Target, a pyridoxamine 5'-phosphate oxidase family protein from an Oscillospiraceae bacterium: MVKNFEREIEKLIRRSKVCVLGSVDVNGYPNSKALFRPRKILGVKTFYLPTSIKSEHVSQVASNPRTSLYFFKRWFGFKGVLLVGNAEIITDTDVKEMLWEKKDLKIFAGGVTDPDYCVLKFTCINGRIFSKRDSQNFVVEGDKALSSDF
Starting binder, a nanobody: QVQLVETGGGLVQAGGSLRLSCVASGGVSSIINVGWFRQAPGKERDFVAGIDLEDGKLYYQDSVKGRFTISRDNAKNTVYLQMNSLKPEDTAVYYCKAEDFDDDDDDMNNDVWGRGTLVTVSS

Folding the sequences together gives this model.
């Protein structure tokens, strides 16, 4: 069901402290990096992650916006979700202030205006949820996930 | 800082019943899942039953479904495992496990285990 389905995706994402970002390098190969969970999430559509302008995944996103986010947990058996979409790098002061937390001083000593601090905004187009041996594709329409056979 | 203490284990005849208790203390408001796991001699620790404290959904391993019941008492910060129709194969050390989730904590693994309580089912 669409409502239970979306709720399970959102619960999985909220309860994961780490996600895996997929990005495309200059040679067209997939790269993967573990990131802390997104700090702001709008439905299943939009995800905001603080990151460093100096990191390799930021340069990759700047050259090729095609990305993925992957979340999983194994508490009551395996559950995972692949989100597929595009990312962009945002350095707008308003967005940086929106996401800033005091603990970020450990990474960005210059504070919210640290030139190394930037924001990765991921916009989801579609994805796939996995539960044990089952899986289900979905597309994103508005802020909601709708099951799909794609 | 969450701590879990299991009680209620012991020796019981096949066909009998036991009720295990898992009492949580410390920062209990951040606990989102509680489960029971068991480890028989020479085997890996296996999932038995669990409860998602956010929506109350219950989970059971197939071999215990219909015989075991997981429940909770929020006033006592306690999760129970009622074990009926016990079999010698249920002999194991039973562990309570909690997932303690805090958005501000950078630690990737916040699982907390109790010390375990021994259940022996004689034939």
């Amino acid at each position: 069901m669409v409502k239970n389905f979306e709720r399970e995706i959102e619960k999985l994402i909220r309860r994961s402290k780490v996600c895996v970002l997929g990005s495309v390098d200059v040679n067209g190969y997939p790269n993967s990096k573990a990131l802390f969970r997104p700090r702001k999430i709008l439905g299943v559509k939009t995800f905001y992650l603080p990151t460093s302008i100096k990191s390799e995944h930021v340069s990759q996103v700047a050259s090729n916006p095609r990305t993925s986010l992957y979340f999983f947990k194994r508490w009551f058996g395996f559950k995972g979700v692949l989100l597929v979409g595009n990312a962009e790098i945002i350095t707008d002061t308003d967005v940086k202030e929106m996401l800033w937390e005091k603990k970020d001083l450990k990474i960005f000593a210059g504070g919210v205006t640290d030139p190394d601090y930037c924001v990765l905004k991921f916009t989801c187009i579609n994805g796939r949820i996995f539960s044990k041996r089952d899986s289900q594709n979905f597309v994103v329409e508005g802020d909601k996930a709708l099951s799909s056979d794609f | 800082q969450v701590q879990l203490v299991e009680t209620g284990g012991g020796l019981v005849q096949a066909g009998g019943s036991l009720r295990l208790s898992c009492v949580a203390s410390g920062g209990v408001s951040s606990i989102i899942n509680v489960g029971w796991f068991r480890q028989a001699p020479g085997k890996e620790r296996d999932f038995v039953a669990g409860i998602d404290l956010e929506d109350g959904k219950l989970y059971y391993q197939d071999s215990v479904k219909g015989r075991f019941t997981i429940s909770r008492d929020n006033a006592k910060n306690t999760v129970y495992l009622q074990m009926n129709s016990l079999k010698p194969e249920d002999t194991a050390v039973y562990y309570c496990k909690a997932e303690d989730f805090d958005d501000d904590d950078d630690d990737m693994n916040n699982d907390v285990w109790g010390r375990g309580t021994l259940v022996t089912v004689s034939s």

Proteins of this family share a fold that often holds a flavin cofactor. The binder is a single antibody domain that reaches its target mainly through three loops, CDR1, CDR2 and CDR3. Residues are numbered sequentially along each chain as shown, not by an antibody scheme.

The site on the target has two characters. One is basic: Lys11, Arg14 and Arg15 on a helix, Lys17 just after it, and Arg37, Lys73 and Lys103 nearby. The other is greasy: Trp75 and Phe76 on a loop, with Val18, Ala34, Leu35 and Phe36 on strands.

The starting binder answers both. In CDR2, Asp52, Glu54 and Asp55 form salt bridges with the target's helix, while Tyr59 packs on Phe76. In CDR1, Ile32 lies against Arg15 and Asn33 against Trp75 and Phe76. CDR3 carries a long run of aspartates past Lys17 and Arg37, then places Met108 on Val18.

Everything here, structures and effects on binding alike, is predicted from computed models; nothing has been measured. Each step substitutes one or more binder residues in the working design, meaning the best version so far.

## Step 1: E99M

Glu99 sits near the start of CDR3. In the working design it forms a salt bridge with the target's Lys73 and both hydrogen-bonds to and packs against Trp75. The substitution puts methionine there, similar in length but uncharged.

The modelled interface deteriorates sharply, and the working design stays as it was. The model gives no reliable placement for Met99, so its contacts cannot be read. A likely reason is the lost charge: methionine can still offer a greasy surface to Trp75, but it cannot pair with a lysine.

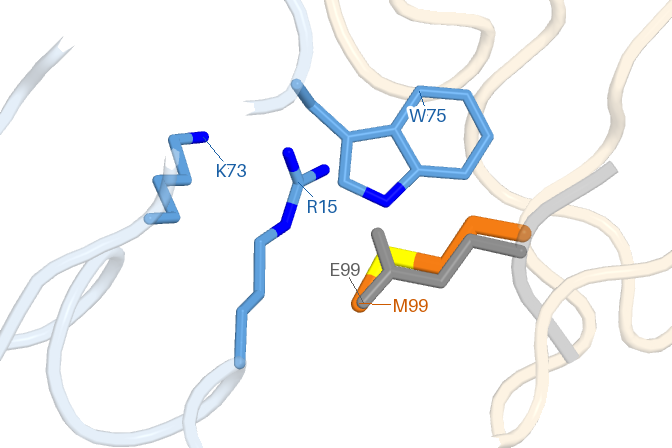
E99M in close-up, with the old side chain gray, the new one orange and the target's Arg15, Lys73 and Trp75 in blue. In every panel, a dashed line is a polar contact in that particular model; the text goes by what most predictions agree on, which may be fewer bonds.

## Step 2: N109D

Asn109 lies late in CDR3, just after Met108, and has no steady contact with the target. The substitution exchanges its neutral amide for a negatively charged carboxylate of nearly the same size.

The prediction hardly moves, and the working design is kept without the change. Asp109 has no steady contact either. The small effect probably reflects that distance: a new charge has little to act on when no target residue is close.

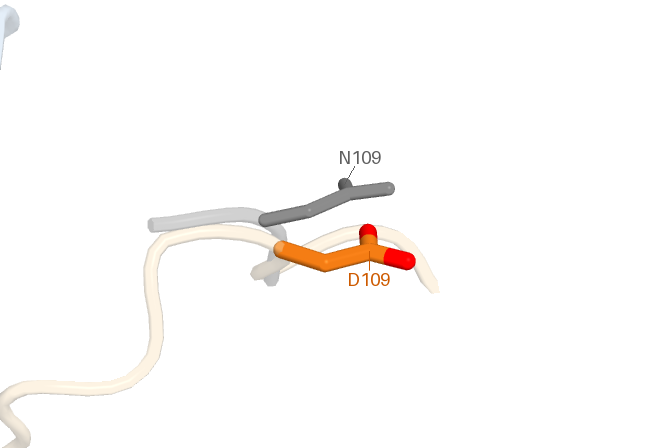
N109D in close-up, with no target residue near enough to be drawn.

## Step 3: G35Q, D105F

Two substitutions arrive together. Gly35, at the end of CDR1, only grazes the target's Trp75. Asp105, in the middle of CDR3, hydrogen-bonds to Lys17 through its backbone. Glutamine replaces the glycine and phenylalanine replaces the aspartate.

Together they are computed to be strongly unfavorable, so neither is carried forward. Neither new side chain is placed reliably, and the step cannot say which does the harm. Bulk is a plausible cause, since both replacements are much larger than the residues they displace.

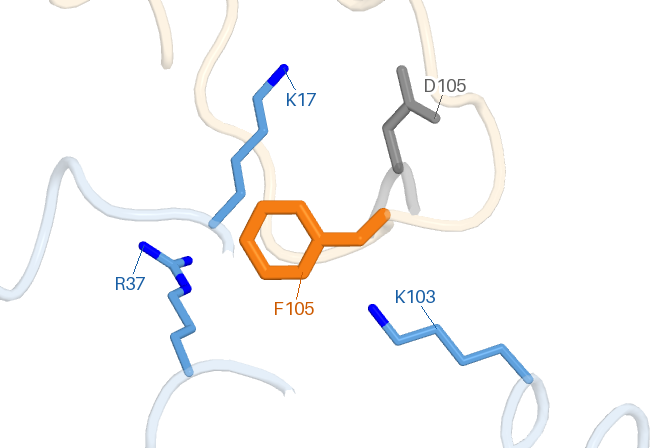
D105F in close-up, with the target's Lys17, Arg37 and Lys103.

## Step 4: D105S

Position 105 is now tested alone. Asp105 still makes its backbone hydrogen bond to the target's Lys17, and the substitution replaces its charged side chain with the small, polar one of serine.

There is no real change in predicted binding, and the working design keeps Asp105. Ser105 makes the same backbone hydrogen bond to Lys17. That may be why so little happens: the contact belongs to the backbone, so it can survive a change of side chain.

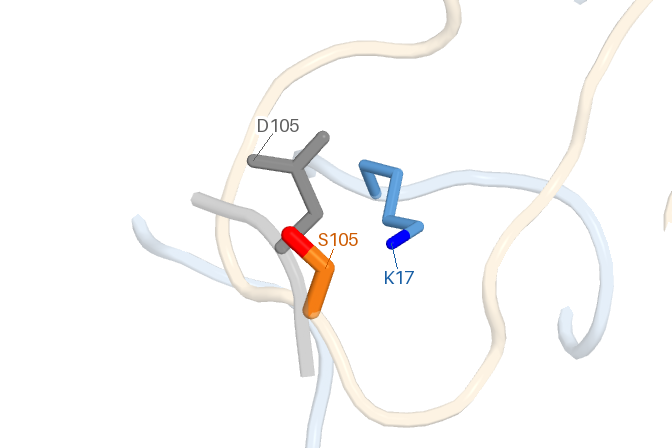
D105S in close-up, with the target's Lys17.

## Step 5: F101L, D105S

The serine returns, this time with a partner. Phe101, early in CDR3, packs on the target's Arg15 and Lys17; the substitution replaces its aromatic ring with the smaller, branched side chain of leucine. Asp105, with its backbone hydrogen bond to Lys17, again becomes serine.

The modelled interface improves, and both substitutions enter the working design. Leu101 still packs on Arg15 and Lys17, while Ser105 now only brushes Lys17 and Phe36. Elsewhere, the binder's Asn33 gains a hydrogen bond to Arg15, and Met108 spreads onto Ala34 and Phe36. D105S alone made no difference, so the gain seems to need F101L, though F101L has not been tried by itself. Perhaps the smaller leucine lets the loop settle closer.

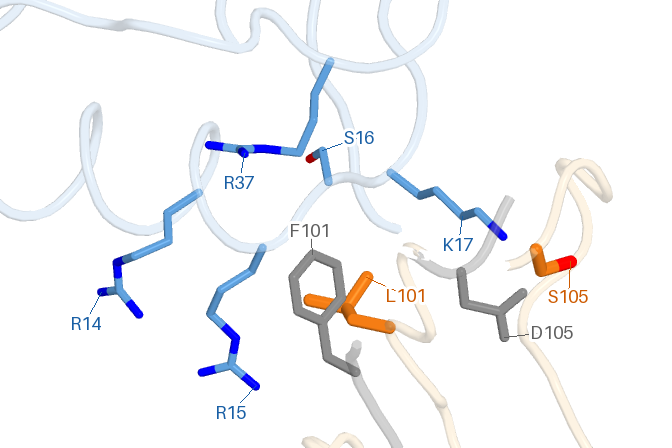
F101L and D105S in close-up, with the target's Arg14, Arg15, Ser16, Lys17 and Arg37.

## Step 6: D52Y, K97N, M108L

Three positions change at once. Asp52 in CDR2 forms salt bridges with the target's Lys11 and Arg15, and becomes tyrosine. Lys97, at the start of CDR3, packs on Trp75 and becomes asparagine. Met108, late in CDR3, covers Val18, Ala34, Leu35 and Phe36, and becomes leucine.

This combination is computed to be highly unfavorable, and the working design is left untouched. Tyr52 packs on Arg15 and Phe76 but has no charge to offer, Asn97 has no steady contact, and Leu108 no longer reaches Leu35. Asn33 also loses its hydrogen bond to Arg15. The lost acid at 52 is a reasonable suspect beside a basic helix, but the three effects cannot be separated.

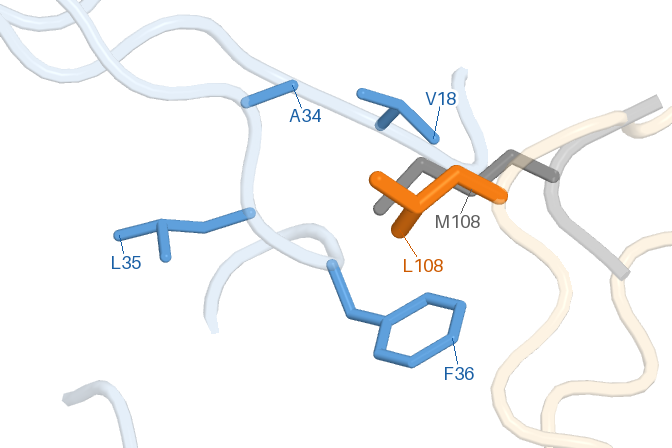
M108L in close-up, with the target's Val18, Ala34, Leu35 and Phe36.

## Step 7: Y59I, M108L

Tyr59, at the end of CDR2, packs its ring on the target's Phe76, and here it becomes isoleucine. Met108, still spread over Val18, Ala34, Leu35 and Phe36, becomes leucine again.

Once more the modelled interface deteriorates by a wide margin, and the working design does not change. Ile59 keeps some packing on Phe76, but Leu108 is left touching only Val18, and Leu101 comes away from Lys17. Leucine lacks methionine's length and flexibility, which may explain the shrunken patch. The loss of the tyrosine ring could contribute equally.

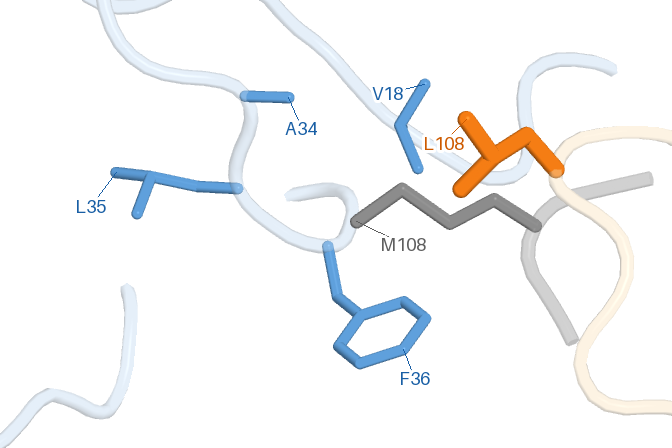
M108L in close-up, from the pair with Y59I, with the target's Val18, Ala34, Leu35 and Phe36.

## Step 8: N110P

Asn110 lies near the end of CDR3, where it does no more than graze the target's Lys17. The substitution replaces its polar, flexible side chain with proline, whose ring closes back onto the backbone.

A large gain is predicted, and Pro110 joins the working design. It now packs on Lys17. One contact is a modest account of so large an effect; proline's stiffness may also help by holding the loop in a shape suited to binding, though the contacts cannot show this.

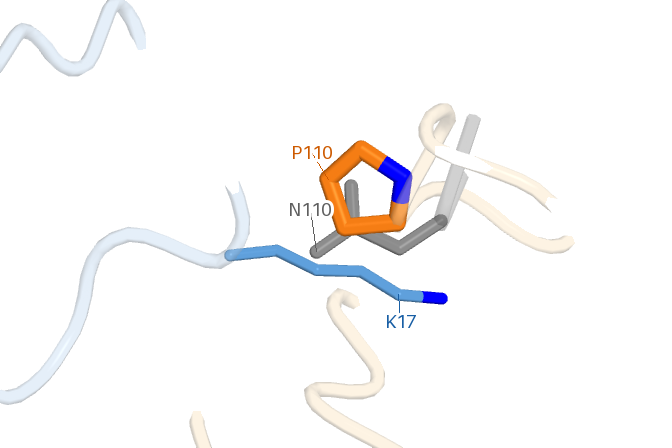
N110P in close-up, with the target's Lys17.

## Step 9: Y59A

Tyr59 is examined alone, still packed on the target's Phe76. The substitution removes nearly the whole side chain, leaving alanine's single methyl group.

The change is computed to be unfavorable, and Tyr59 stays. Ala59 still touches Phe76, and Asp52 moves onto it too, but the framework residue Phe47 loses its packing there and Asp111 loses its hydrogen bond to Trp75. The simplest reading is size: alanine covers much less of a large aromatic neighbor.

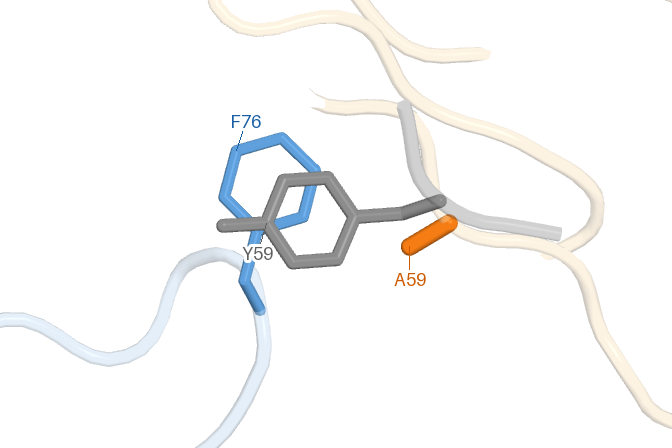
Y59A in close-up, with the target's Phe76.

## Step 10: S30T

Ser30 sits in CDR1 and has no steady contact with the target. The substitution adds one methyl group and keeps the hydroxyl.

Predicted binding is essentially level, so the working design continues with serine. Thr30 makes no steady contact either, and a small change away from the interface would be expected to matter little.

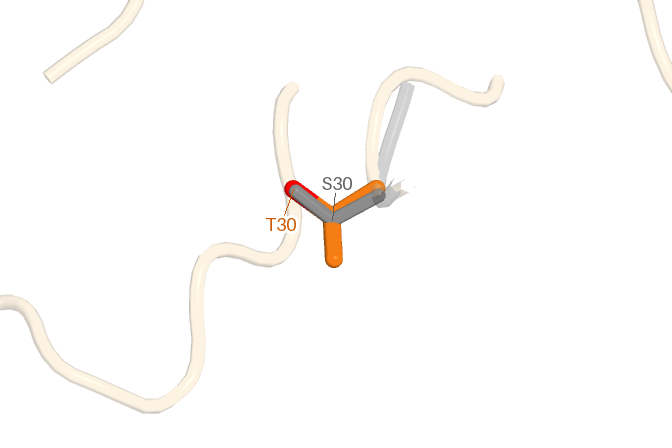
S30T in close-up, with no target residue near enough to be drawn.

## Step 11: E54F, D107Y

Glu54, in CDR2, forms salt bridges with the target's Arg14 and Arg15 and also packs on Arg15. Asp107, in CDR3 just before Met108, hydrogen-bonds to Lys17 through its backbone. Both acids give way to aromatic residues, phenylalanine at 54 and tyrosine at 107.

The modelled interface deteriorates severely, and both acids remain in the working design. Phe54 still packs on Arg15, and Tyr107 finds Val18, Ala34 and Phe36. Yet salt bridges disappear elsewhere, from Asp52 to Lys11, Glu99 to Lys73 and Asp103 to Arg37. New greasy contact apparently does not repay the lost charge pairing, though the pair leaves each substitution's share unknown.

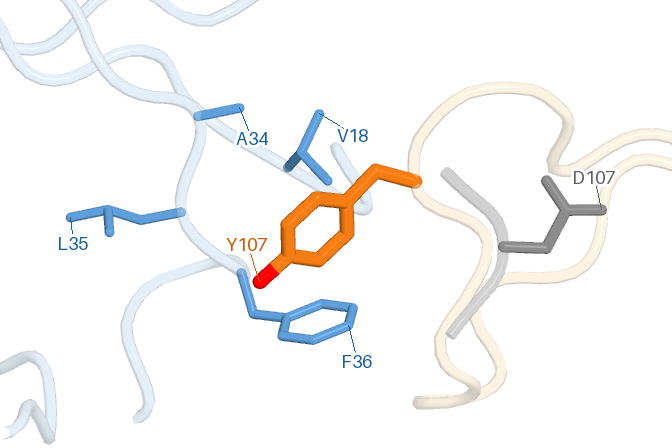
D107Y in close-up, with the earlier binder laid onto the new pose and the target's Val18, Ala34, Leu35 and Phe36.

## Step 12: N33K

Asn33, in CDR1, packs on the target's Trp75 and Phe76. The substitution replaces its compact, neutral side chain with lysine, which is long and positively charged.

This is computed to be very unfavorable, and Asn33 is retained. Lys33 has no dependable position in the model. Repulsion is a likely reason, because the target is already rich in positive charge here, with Arg15 and Lys73 nearby.

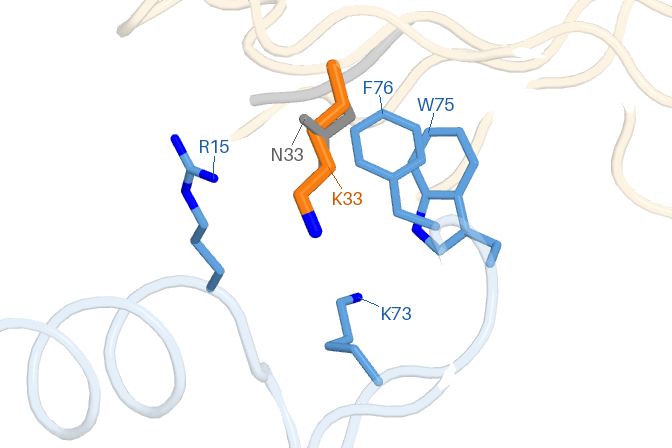
N33K in close-up, with the target's Arg15, Lys73, Trp75 and Phe76.

## Step 13: L58T, D103P, N109D

Three substitutions come together. Leu58, in CDR2, has no steady contact with the target and becomes threonine. Asp103, in CDR3, forms a salt bridge with Arg37 and a backbone hydrogen bond to Lys103, and becomes proline. Asn109, which now grazes Lys17, becomes aspartate.

The modelled interface improves, and all three are carried forward. Thr58 still makes no steady contact, and Asp109 grazes Lys17 as asparagine did. Pro103 gives up the salt bridge but keeps the backbone hydrogen bond to Lys103. Salt bridges from Asp52 to Lys11 and from Glu99 to Lys73 are also lost, so contacts alone do not explain the gain. A stiffer loop at Pro103 is one possibility, but the step does not isolate it.

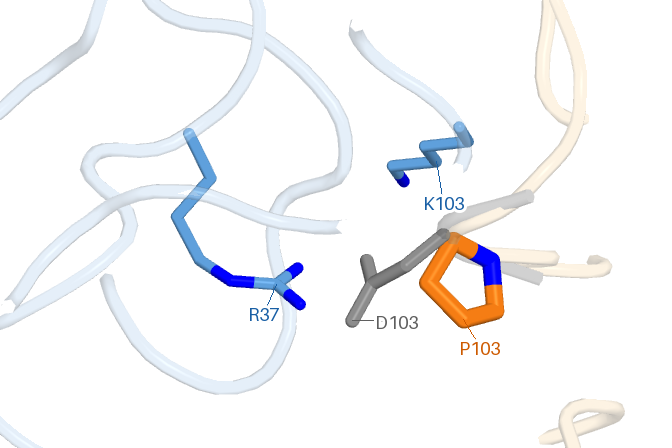
D103P in close-up, with the target's Arg37 and Lys103.

## Step 14: G35I, D100S

Gly35, in CDR1, still just grazes the target's Trp75, and becomes isoleucine. Asp100, early in CDR3, lightly touches Lys17, and becomes serine.

The pair brings a steep predicted loss, and the working design keeps both original residues. Neither new side chain has a trustworthy position. Isoleucine's bulk where glycine had none is one plausible cause, but the missing charge at 100 could matter as well.

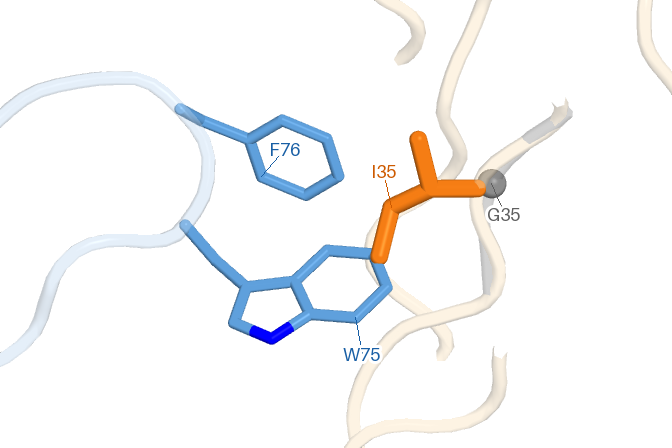
G35I in close-up, with the variant laid onto the earlier design's pose and the target's Trp75 and Phe76.

## Step 15: Y59F

Tyr59 is packed on the target's Phe76. This substitution removes only its hydroxyl group and leaves the aromatic ring.

The two versions come out about equal, and the working design retains tyrosine. Phe59 packs on Phe76 just as Tyr59 does. This suggests that the ring does most of the work at this position and the hydroxyl adds little.

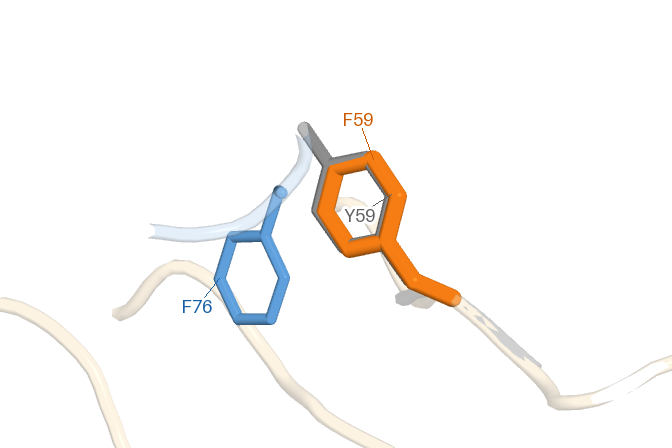
Y59F in close-up, with the target's Phe76.

## Step 16: D100E

Asp100, near the start of CDR3, makes a light contact with the target's Lys17. Glutamate keeps the negative charge and lengthens the side chain by one carbon.

Small as it looks, the substitution is computed to be markedly unfavorable, and Asp100 stays. Glu100 has no steady contact. Some links return, including salt bridges from Asp52 to Lys11 and Glu99 to Lys73, but Leu101 leaves Lys17, Asp104 loses its salt bridge with Lys103, and Met108 leaves Ala34. As the charge is unchanged, the extra length is the likelier problem.

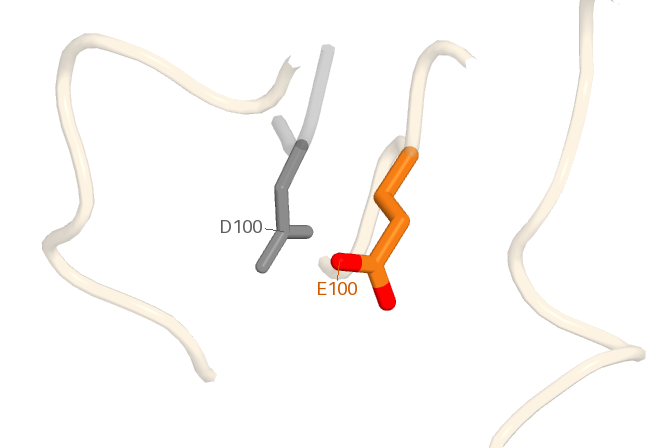
D100E in close-up, with no target residue near enough to be drawn.

## Step 17: E99V

Glu99 now packs on the target's Trp75, without the salt bridge to Lys73 it had at the start. The substitution gives it valine's short, uncharged, branched side chain.

The modelled interface deteriorates, and the glutamate is kept. Val99 still packs on Trp75 and Ile32 joins it there, but Lys97 loses its packing on Trp75 and Asp111 its hydrogen bond. Losing a negative charge near a basic surface may matter even without a close ion pair, though the contacts explain this only in part.

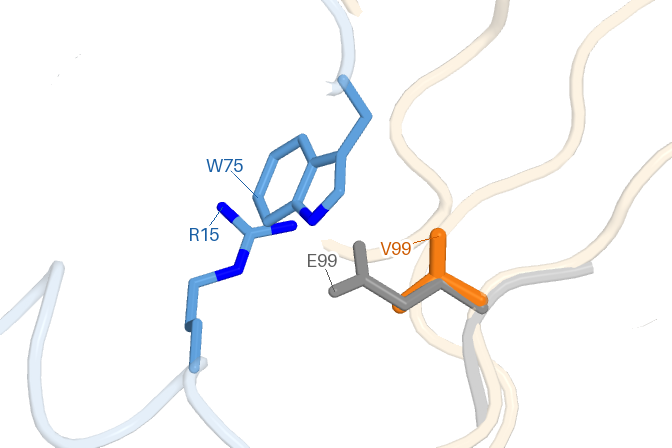
E99V in close-up, with the target's Arg15 and Trp75.

## The final design

The best design is the one that emerged from the thirteenth step. It differs from the start by L58T, F101L, D103P, D105S, N109D and N110P, and is predicted to bind far better, with a confidently modelled interface.

Final binder: QVQLVETGGGLVQAGGSLRLSCVASGGVSSIINVGWFRQAPGKERDFVAGIDLEDGKTYYQDSVKGRFTISRDNAKNTVYLQMNSLKPEDTAVYYCKAEDLDPDSDDMDPDVWGRGTLVTVSS

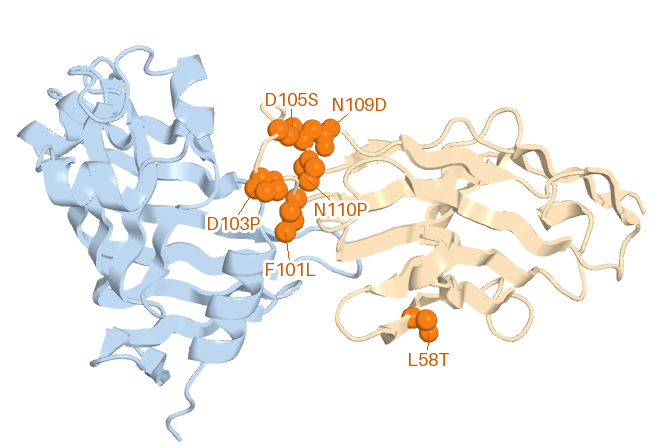
The whole final complex, with the target pale blue, the binder pale orange, and the side chains that differ from the start shown as orange spheres.

## What this target wants from a binder

The predictions favor a binder that brings negative charge to the basic helix and a fitted greasy surface to the neighboring aromatics. In the final model, Asp52, Glu54 and Asp55 in CDR2 pair with Lys11, Arg14 and Arg15. Replacing Asp52 or Glu54 with an aromatic residue accompanies large losses, but always alongside other changes, and Asp55 is never tested. In CDR3, Glu99 is better supported: methionine and valine each do worse there alone. Asp100 seems to need its length as well as its charge, since glutamate alone is unfavorable.

Position 59 wants an aromatic ring against Phe76. Phenylalanine matches tyrosine, while alanine falls short. Position 108 favors methionine over the strands, though leucine was tried only in combinations. Position 33 should stay free of positive charge, and position 35 probably wants glycine, as both larger residues failed in company.

Within CDR3, proline at 110 has the clearest support, having brought a large gain alone. Proline at 103 and leucine at 101 belong to favorable combinations, so their own shares remain uncertain. Serine is tolerated at 105. Positions 30 and 109, away from firm contact, seem to matter little. What the predictions disfavor most is added bulk in tight places, positive charge facing the basic patch, and greasy contact bought by giving up acids.